Researcher: The target is fungal mitochondrial cytochrome c oxidase subunit 6, and the binder is a nanobody.

Target sequence: MSHSQDRNNFESFNEKYEKFFKNVEDLFELQRGLNNAFAYDFVPMPSVIEEALRAARRVNDFPTAVRIFEGIKHKVKNKKQYQQYLDELKSLREELGISLKEELM

Starting design: QVQLQESGGGLVQAGGSLRLSCAASGRTSYIQTMGWFRQAPGKEREFVAAISRSGAYIKYVDSVKGRFTISRDNSKNTVYLEMNSLKPEDTAVYYCGAIIRIIDPFDDEELYDYWGQGTQVTVSS

The two are predicted to dock like this:
Amino acid sequence: MSHSQDRNNFESFNEKYEKFFKNVEDLFELQRGLNNAFAYDFVPMPSVIEEALRAARRVNDFPTAVRIFEGIKHKVKNKKQYQQYLDELKSLREELGISLKEELM
Amino acid sequence: QVQLQESGGGLVQAGGSLRLSCAASGRTSYIQTMGWFRQAPGKEREFVAAISRSGAYIKYVDSVKGRFTISRDNSKNTVYLEMNSLKPEDTAVYYCGAIIRIIDPFDDEELYDYWGQGTQVTVSS
């Protein structure tokens, strides 16, 4: 049996933050939203991360985009899950010109 | 909160082809992985194929490799299973499933959050 209560909470979390990042236009609010979202035990879905990355591009703040990926890296259970995020978001990273921390040395 | 509806099943002779579809509705923006499982009479439900949202991750059970192709059209929230060179042992009810998070492995039915009601595929000899 799946954990239906946990599933509902995860879906509501993702819906809330997808909408938030889609509409945010201010760096301070973006960073506060990221701090709040990453404080949960959930790792945001790739669709939410996409909106956060587009928001970082919209406010023209490269360091925030790098920190989003560092946040995912530290919240996932293992390197395999982190690689899945990278692969799912590859086209967007290329579109937005985002470098990962490990690529910056 | 996600509804899955399979279609495309039917009766076909061995060696024939069918294309299954599974349309998702509801909160579809959360769906990460979609997959197909099947259950033959008297057997446990078994994994067939799965595909991630971007298509970067695709997995098949060994018995269908080279014969079945999974694909996905995110604009229609639909996953497809193109089945070629069908064999009588492919006879089963085929179920569509969805996972709403990044997780592994894709072939563990316990990790799927939502299921369709199934479509019958019958392959006659």

How does the starting design sit?

Modeller: All structures and binding changes here are computed, with none confirmed by measurement. Numbering runs sequentially along each chain, without an antibody scheme.

In the binder's CDR1 loop, Arg27 forms salt bridges with target Glu11 and Glu15, and Tyr30 lies against the same helix. In CDR2, Ser52 and Ser54 hydrogen-bond to target Glu88, and Tyr57 to target Asp87. CDR3 spans both regions: Ile100, Arg101, Asp113 and Tyr114 cover target Arg7, Phe10 and Glu11, Ile102 sits among target Pro46, Gln81, Gln84 and Tyr85, and Asp104 pairs with target Lys80. This is our initial working design.

Researcher: Would one anticipate a binder with Tyr57Gln and Tyr114Trp to bind less well?

Modeller: No, comparable binding is anticipated. Gln57 still rests on target Gln84, trading the hydrogen bond to Asp87 for one to the target's Lys80 backbone. Trp114 stays against target Arg7 but loses Glu11, while binder Phe106 gains contact with target Gln84. These changes may offset each other. Neither substitution is kept.

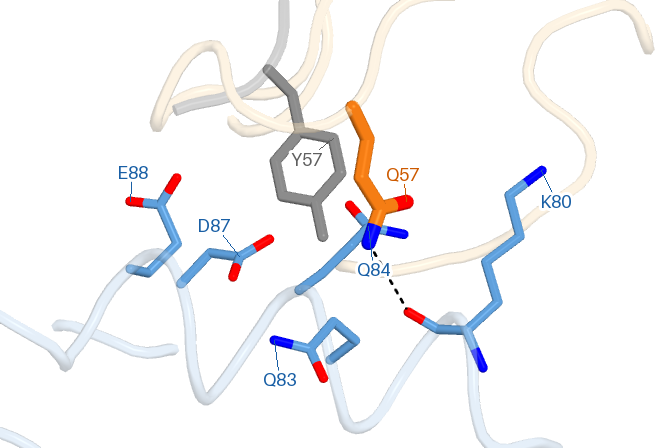
Tyr57Gln near target Lys80, Gln84 and Asp87, with the old side chain gray, the new one orange and target residues blue. The close-ups each come from a single predicted structure, whose polar contacts are dashed; the text goes by what most predictions agree on, which may be fewer bonds.

Researcher: With Ile102Phe, would you call the result a stronger or weaker binder?

Modeller: Much weaker, by prediction. Isoleucine fits against target Pro46, Gln81, Gln84 and Tyr85, whereas the phenylalanine variant cannot be placed reliably. Both are hydrophobic, so the larger, flat ring may be a poor fit. Ile102 stays.

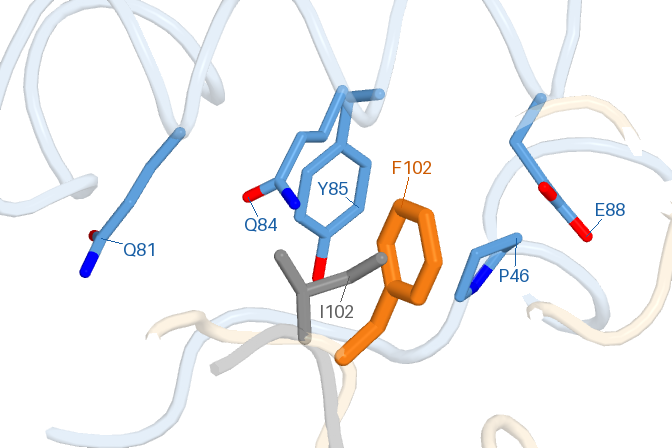
Ile102Phe among target Pro46, Gln81, Gln84 and Tyr85.

Researcher: Gain, loss or no change from Tyr114Asn?

Modeller: A large predicted loss. Tyr114 lies against target Arg7 and Glu11 and hydrogen-bonds to the glutamate. With asparagine, the binding arrangement becomes uncertain. A short amide probably cannot replace the ring's reach and broad surface, so the tyrosine remains.

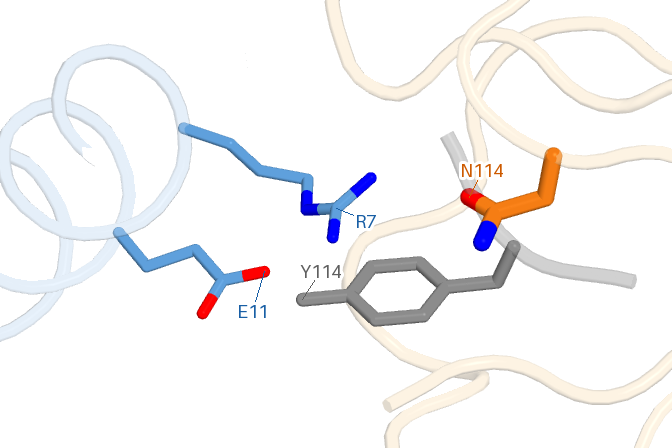
Tyr114Asn beside target Arg7 and Glu11.

Researcher: Does Ile102Asn sacrifice binding strength?

Modeller: Yes, predicted strength falls sharply, and no dependable complex emerges. Asparagine is near isoleucine in size but polar, which suggests that the site around target Pro46 and Tyr85 needs a nonpolar surface. The working design is unchanged.

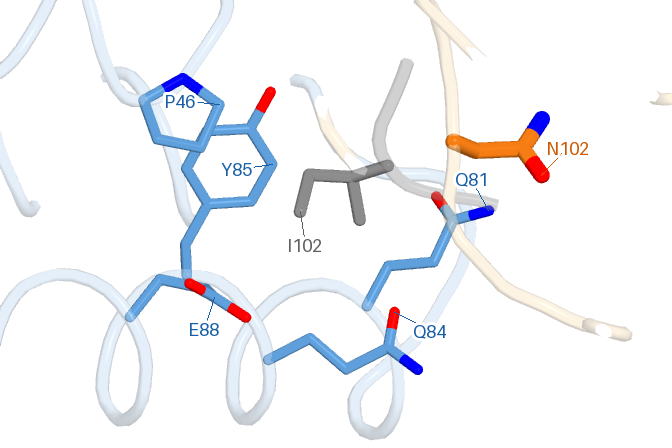
Ile102Asn with target Pro46, Gln81, Gln84 and Tyr85.

Researcher: Assume Ile102Asp is introduced. Is binding predicted to drop?

Modeller: Yes, it is predicted to drop steeply, again without a trustworthy placement. Taking isoleucine's place would mean stripping water from a negative charge near target Glu88, which is likely to be costly. The variant is set aside.

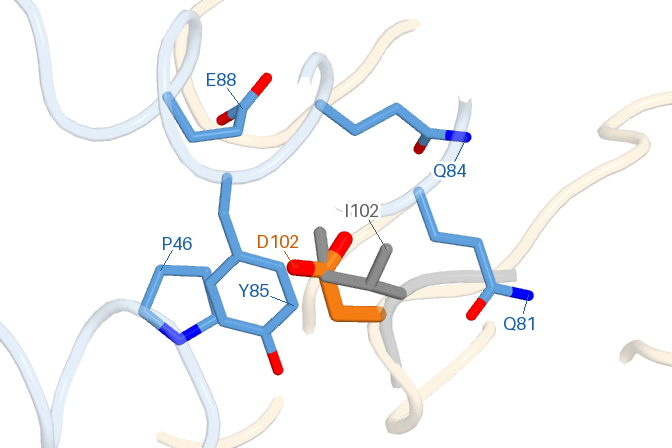
Ile102Asp laid onto the earlier design's pose, near target Pro46, Tyr85 and Glu88.

Researcher: Would one anticipate weaker binding from Tyr30His with Ile103Val?

Modeller: No, one would anticipate better binding. His30 keeps contact with target Asn14, Glu15 and Met45, though it loses tyrosine's hydrogen bonds to the target backbone at Glu11 and Glu15. Ile103 only grazes target Gln81 and Gln84, while Val103 hydrogen-bonds to Gln84 through its backbone. Binder Arg53 adds a backbone hydrogen bond to target Glu88, and binder Ala56 meets target Asp87.

The loops may settle better against that helix, but neither substitution can be credited alone. Both enter the working design.

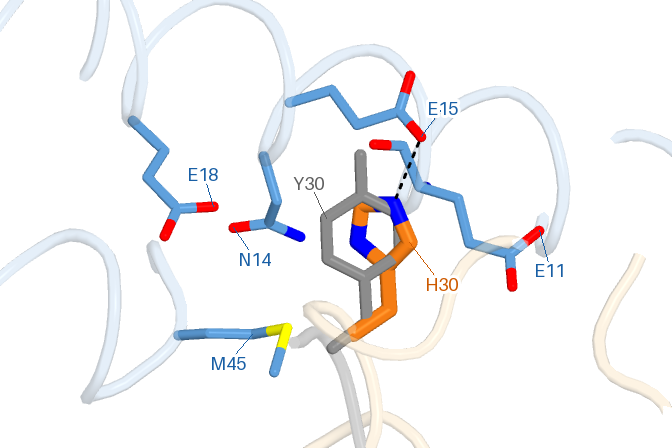
Tyr30His beside target Glu11, Asn14, Glu15 and Met45.

Researcher: Stronger or weaker with Ser29Asn, Ser52Asn, Ile102Ser and Asp104Trp together?

Modeller: Far weaker in the prediction, and the binder sits differently. Asn29 loses serine's faint contacts, and Asn52 leaves target Glu88 for Glu11. Ser102 moves to target Phe10 and Phe42. Trp104 gives up the salt bridge to target Lys80 and covers much of Ile102's former site. Losing that isoleucine plausibly contributes, though the effects cannot be separated. None is kept.

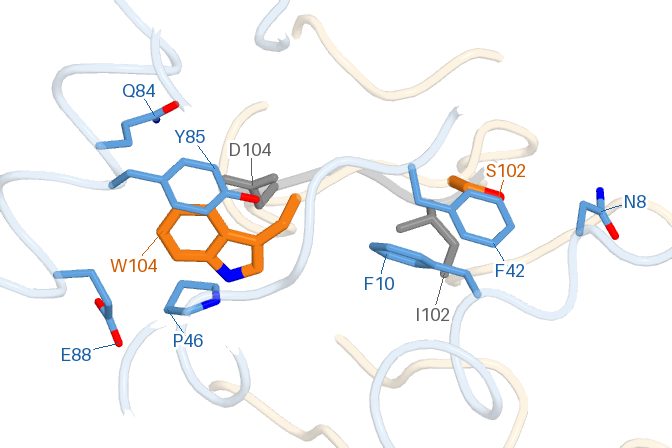
Asp104Trp and Ile102Ser near target Phe10, Phe42, Pro46 and Tyr85, with the old binder laid onto the new pose.

Researcher: Gain, loss or no change from Ser29Ala?

Modeller: Essentially no change is predicted. Ser29 only brushes target Glu18, Met45 and Ser47, and alanine still brushes Glu18 and Ser47. The hydroxyl appears to contribute little. The working design retains serine.

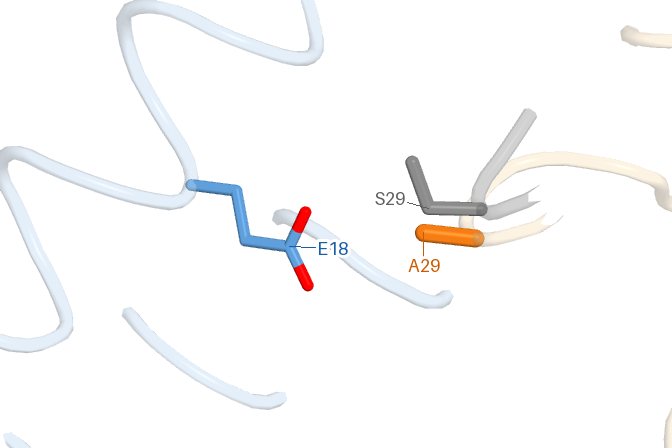
Ser29Ala near target Glu18.

Researcher: Do Tyr57Val and Asp113Ser sacrifice binding strength?

Modeller: Yes, computed strength declines. Val57 scarcely reaches target Asp87, losing tyrosine's hydrogen bond there and its packing against Gln84. Ser113 preserves aspartate's packing and backbone hydrogen bond with target Arg7. Elsewhere, binder His30 loses target Asn14 and Glu15, and binder Ile100 loses target Arg7. The shorter side chain at 57 is the likelier cause, though it is not isolated. Both substitutions are dropped.

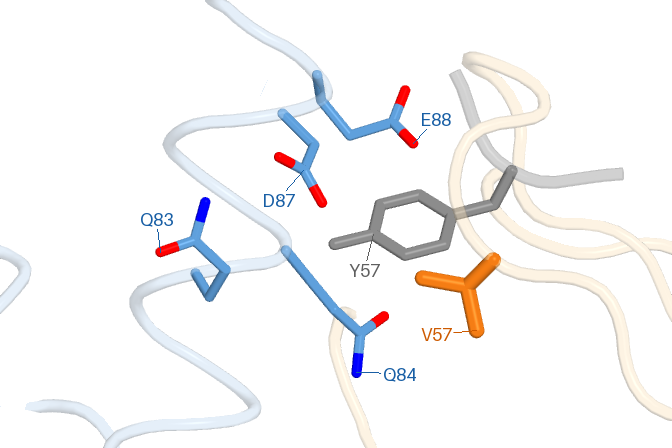
Tyr57Val beside target Gln84 and Asp87.

Researcher: Suppose Tyr114Gln is introduced. Is binding predicted to drop?

Modeller: Yes, the predicted drop is large. In the working design, Tyr114 packs against and hydrogen-bonds to target Arg7 and Glu11. Glutamine merely skims Arg7. Binder Arg101 also loses a salt bridge to target Asp6, although binder Gln32 gains target Met45. Again an amide seems a poor replacement for the ring, and Tyr114 stays.

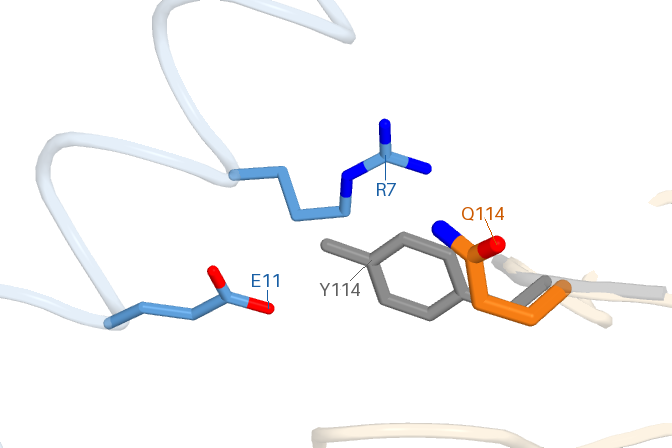
Tyr114Gln beside target Arg7 and Glu11.

Researcher: Would one anticipate Ile102Phe with Asp113Phe to bind less well than the working design?

Modeller: Yes, much weaker binding is anticipated. Ile102 normally nestles by target Pro46 and Tyr85, and Asp113 against target Arg7, but this variant has no reliable placement. Ile102Phe is already damaging alone, so little can be concluded about Phe113. Neither is adopted.

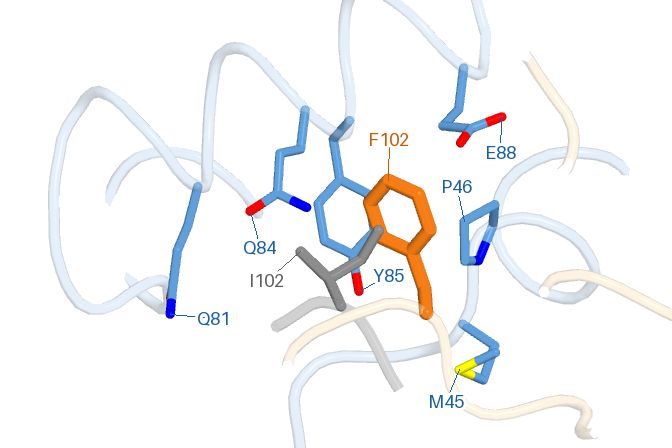
Ile102Phe near target Met45, Pro46, Gln84 and Tyr85.

Researcher: With Ile100Leu, Arg101Pro, Pro105Asp and Phe106Leu, would you call the binder stronger or weaker?

Modeller: Stronger, as modelled. Leu100 preserves the packing against target Arg7, Phe10 and Glu11. Pro101 keeps target Phe10 but forfeits the salt bridge to Asp6, and Leu106 loses steady contact with target Gln84. Where Pro105 has no lasting contact, Asp105 forms a salt bridge with target Lys80. Binder Asp104 gains hydrogen bonds to target Asn78 and Gln81, plus a backbone one to Lys80.

Relocating a proline may reshape the loop to favor these polar contacts, but individual contributions are unknown. All four substitutions are carried forward.

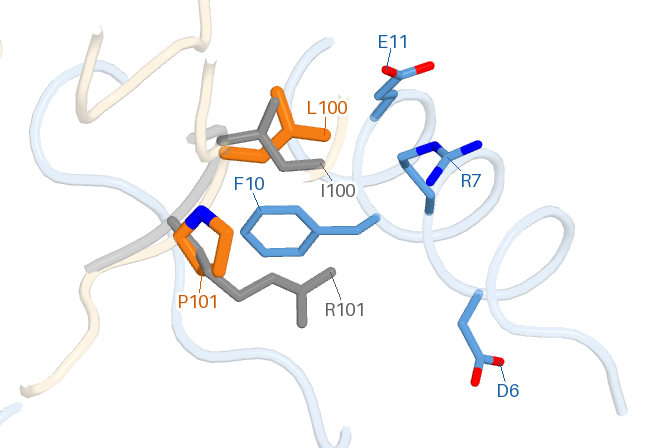
Ile100Leu and Arg101Pro beside target Asp6, Arg7, Phe10 and Glu11.

Researcher: Gain, loss or no change from His30Arg with Asp104Trp?

Modeller: A heavy computed loss, leaving the pose uncertain. His30 lies against target Asn14, Glu15, Glu18 and Met45, hydrogen-bonding to Glu18, while Asp104 bonds to target Asn78, Lys80 and Gln81. Arginine might fit poorly despite its complementary charge, or bulky tryptophan might disrupt aspartate's polar network. Neither is kept.

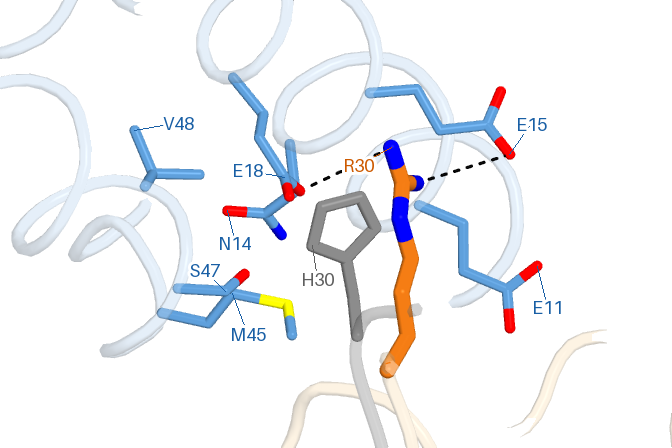
His30Arg near target Asn14, Glu15, Glu18 and Met45.

Researcher: Does Leu111Ala sacrifice binding strength?

Modeller: No, predicted strength improves. Neither side chain at this CDR3 position touches the target steadily, so the contacts do not explain the gain. An indirect effect on loop shape is possible. Ala111 joins the working design.

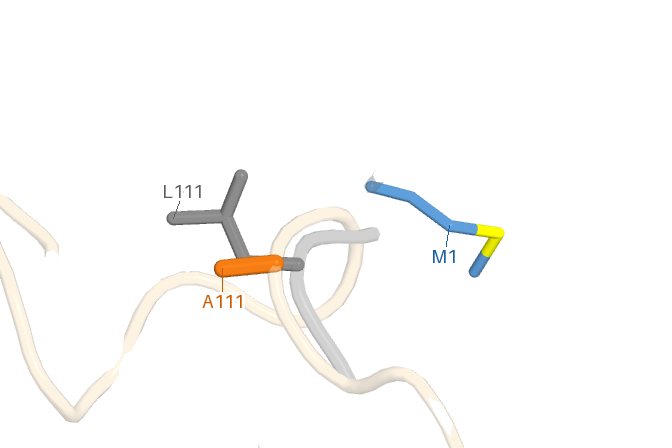
Leu111Ala shown with target Met1.

Researcher: Assume Tyr57Asp and Leu106Ile are introduced. Is binding predicted to drop?

Modeller: Yes, it is predicted to drop greatly. Asp57 loses tyrosine's packing and its hydrogen bond to target Asp87, only grazing Gln84 and Glu88. Ile106 loses leucine's faint touch on target Gln84. Binder His30, Arg53 and Tyr114 also lose interactions with target Glu18, Glu88 and Arg7, respectively. Repulsion between Asp57 and the acidic target helix is plausible, though Ile106 may contribute. Both are discarded.

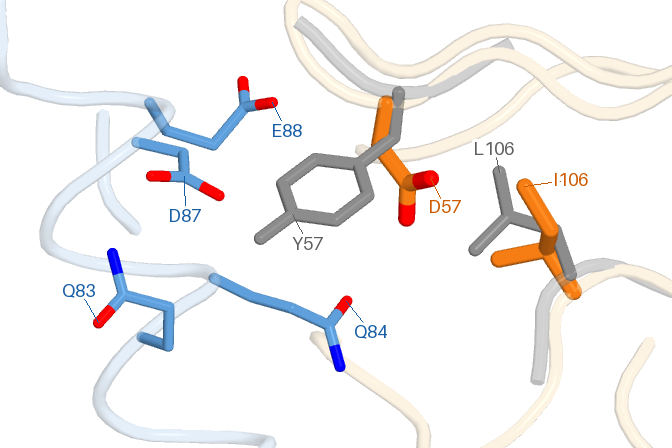
Tyr57Asp and Leu106Ile near target Gln84, Asp87 and Glu88.

Researcher: Would one anticipate the His30Tyr variant to bind less well?

Modeller: No, better binding is anticipated. Like histidine, tyrosine contacts target Asn14, Glu15, Glu18 and Met45 and hydrogen-bonds to Glu18. Binder Gln32 loses packing against target Glu88, and binder Arg53 loses target Ser47 and Glu88. The contacts therefore do not account for the gain, although the larger ring may fill the site better. Tyr30 is restored in the working design.

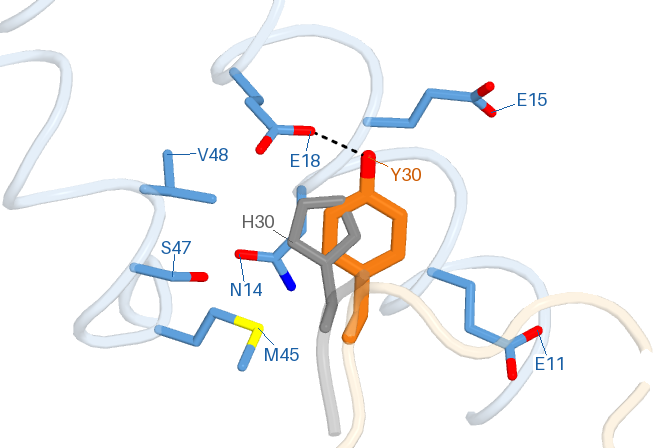
His30Tyr beside target Asn14, Glu15, Glu18 and Met45.

Researcher: Which design comes out best overall?

Modeller: That last variant, which has a confidently modelled interface and is predicted to bind far better than the start. It carries Ile100Leu, Arg101Pro, Ile103Val, Pro105Asp, Phe106Leu and Leu111Ala, all in CDR3.

Final design: QVQLQESGGGLVQAGGSLRLSCAASGRTSYIQTMGWFRQAPGKEREFVAAISRSGAYIKYVDSVKGRFTISRDNSKNTVYLEMNSLKPEDTAVYYCGAILPIVDDLDDEEAYDYWGQGTQVTVSS

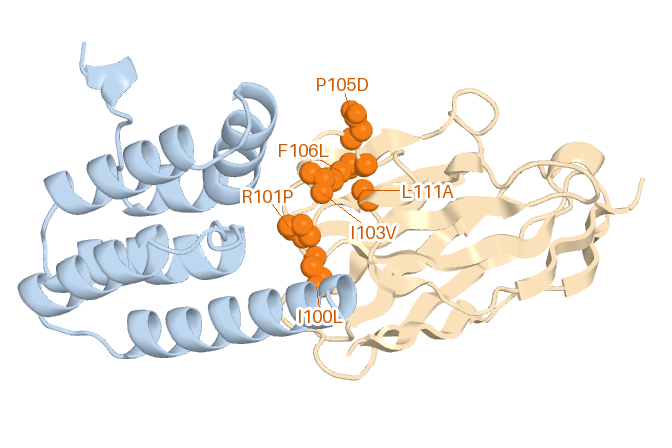
The final complex, with the target pale blue, the binder pale orange and side chains that differ from the start as orange spheres.

Researcher: What does this target want from a binder?

Modeller: The predictions favor isoleucine at binder position 102, against target Pro46 and Tyr85, and an aromatic ring at 114, against target Arg7. They prefer tyrosine to histidine at 30 in the final setting. Position 57 appears to need reach and hydrogen bonding, which tyrosine supplies and glutamine may match.

Around these, the favored design has nonpolar residues at 100 and 101 against target Phe10, aspartates at 104 and 105 by target Lys80, and alanine at 111. It also retains Arg27 facing the target's glutamates, and Ser52 and Ser54 bonding to target Glu88, though none of these is varied alone.

The predictions argue against phenylalanine or polar residues at 102 and amides at 114. Less certainly, because the evidence comes from combined substitutions, they disfavor valine or aspartate at 57 and tryptophan at 104.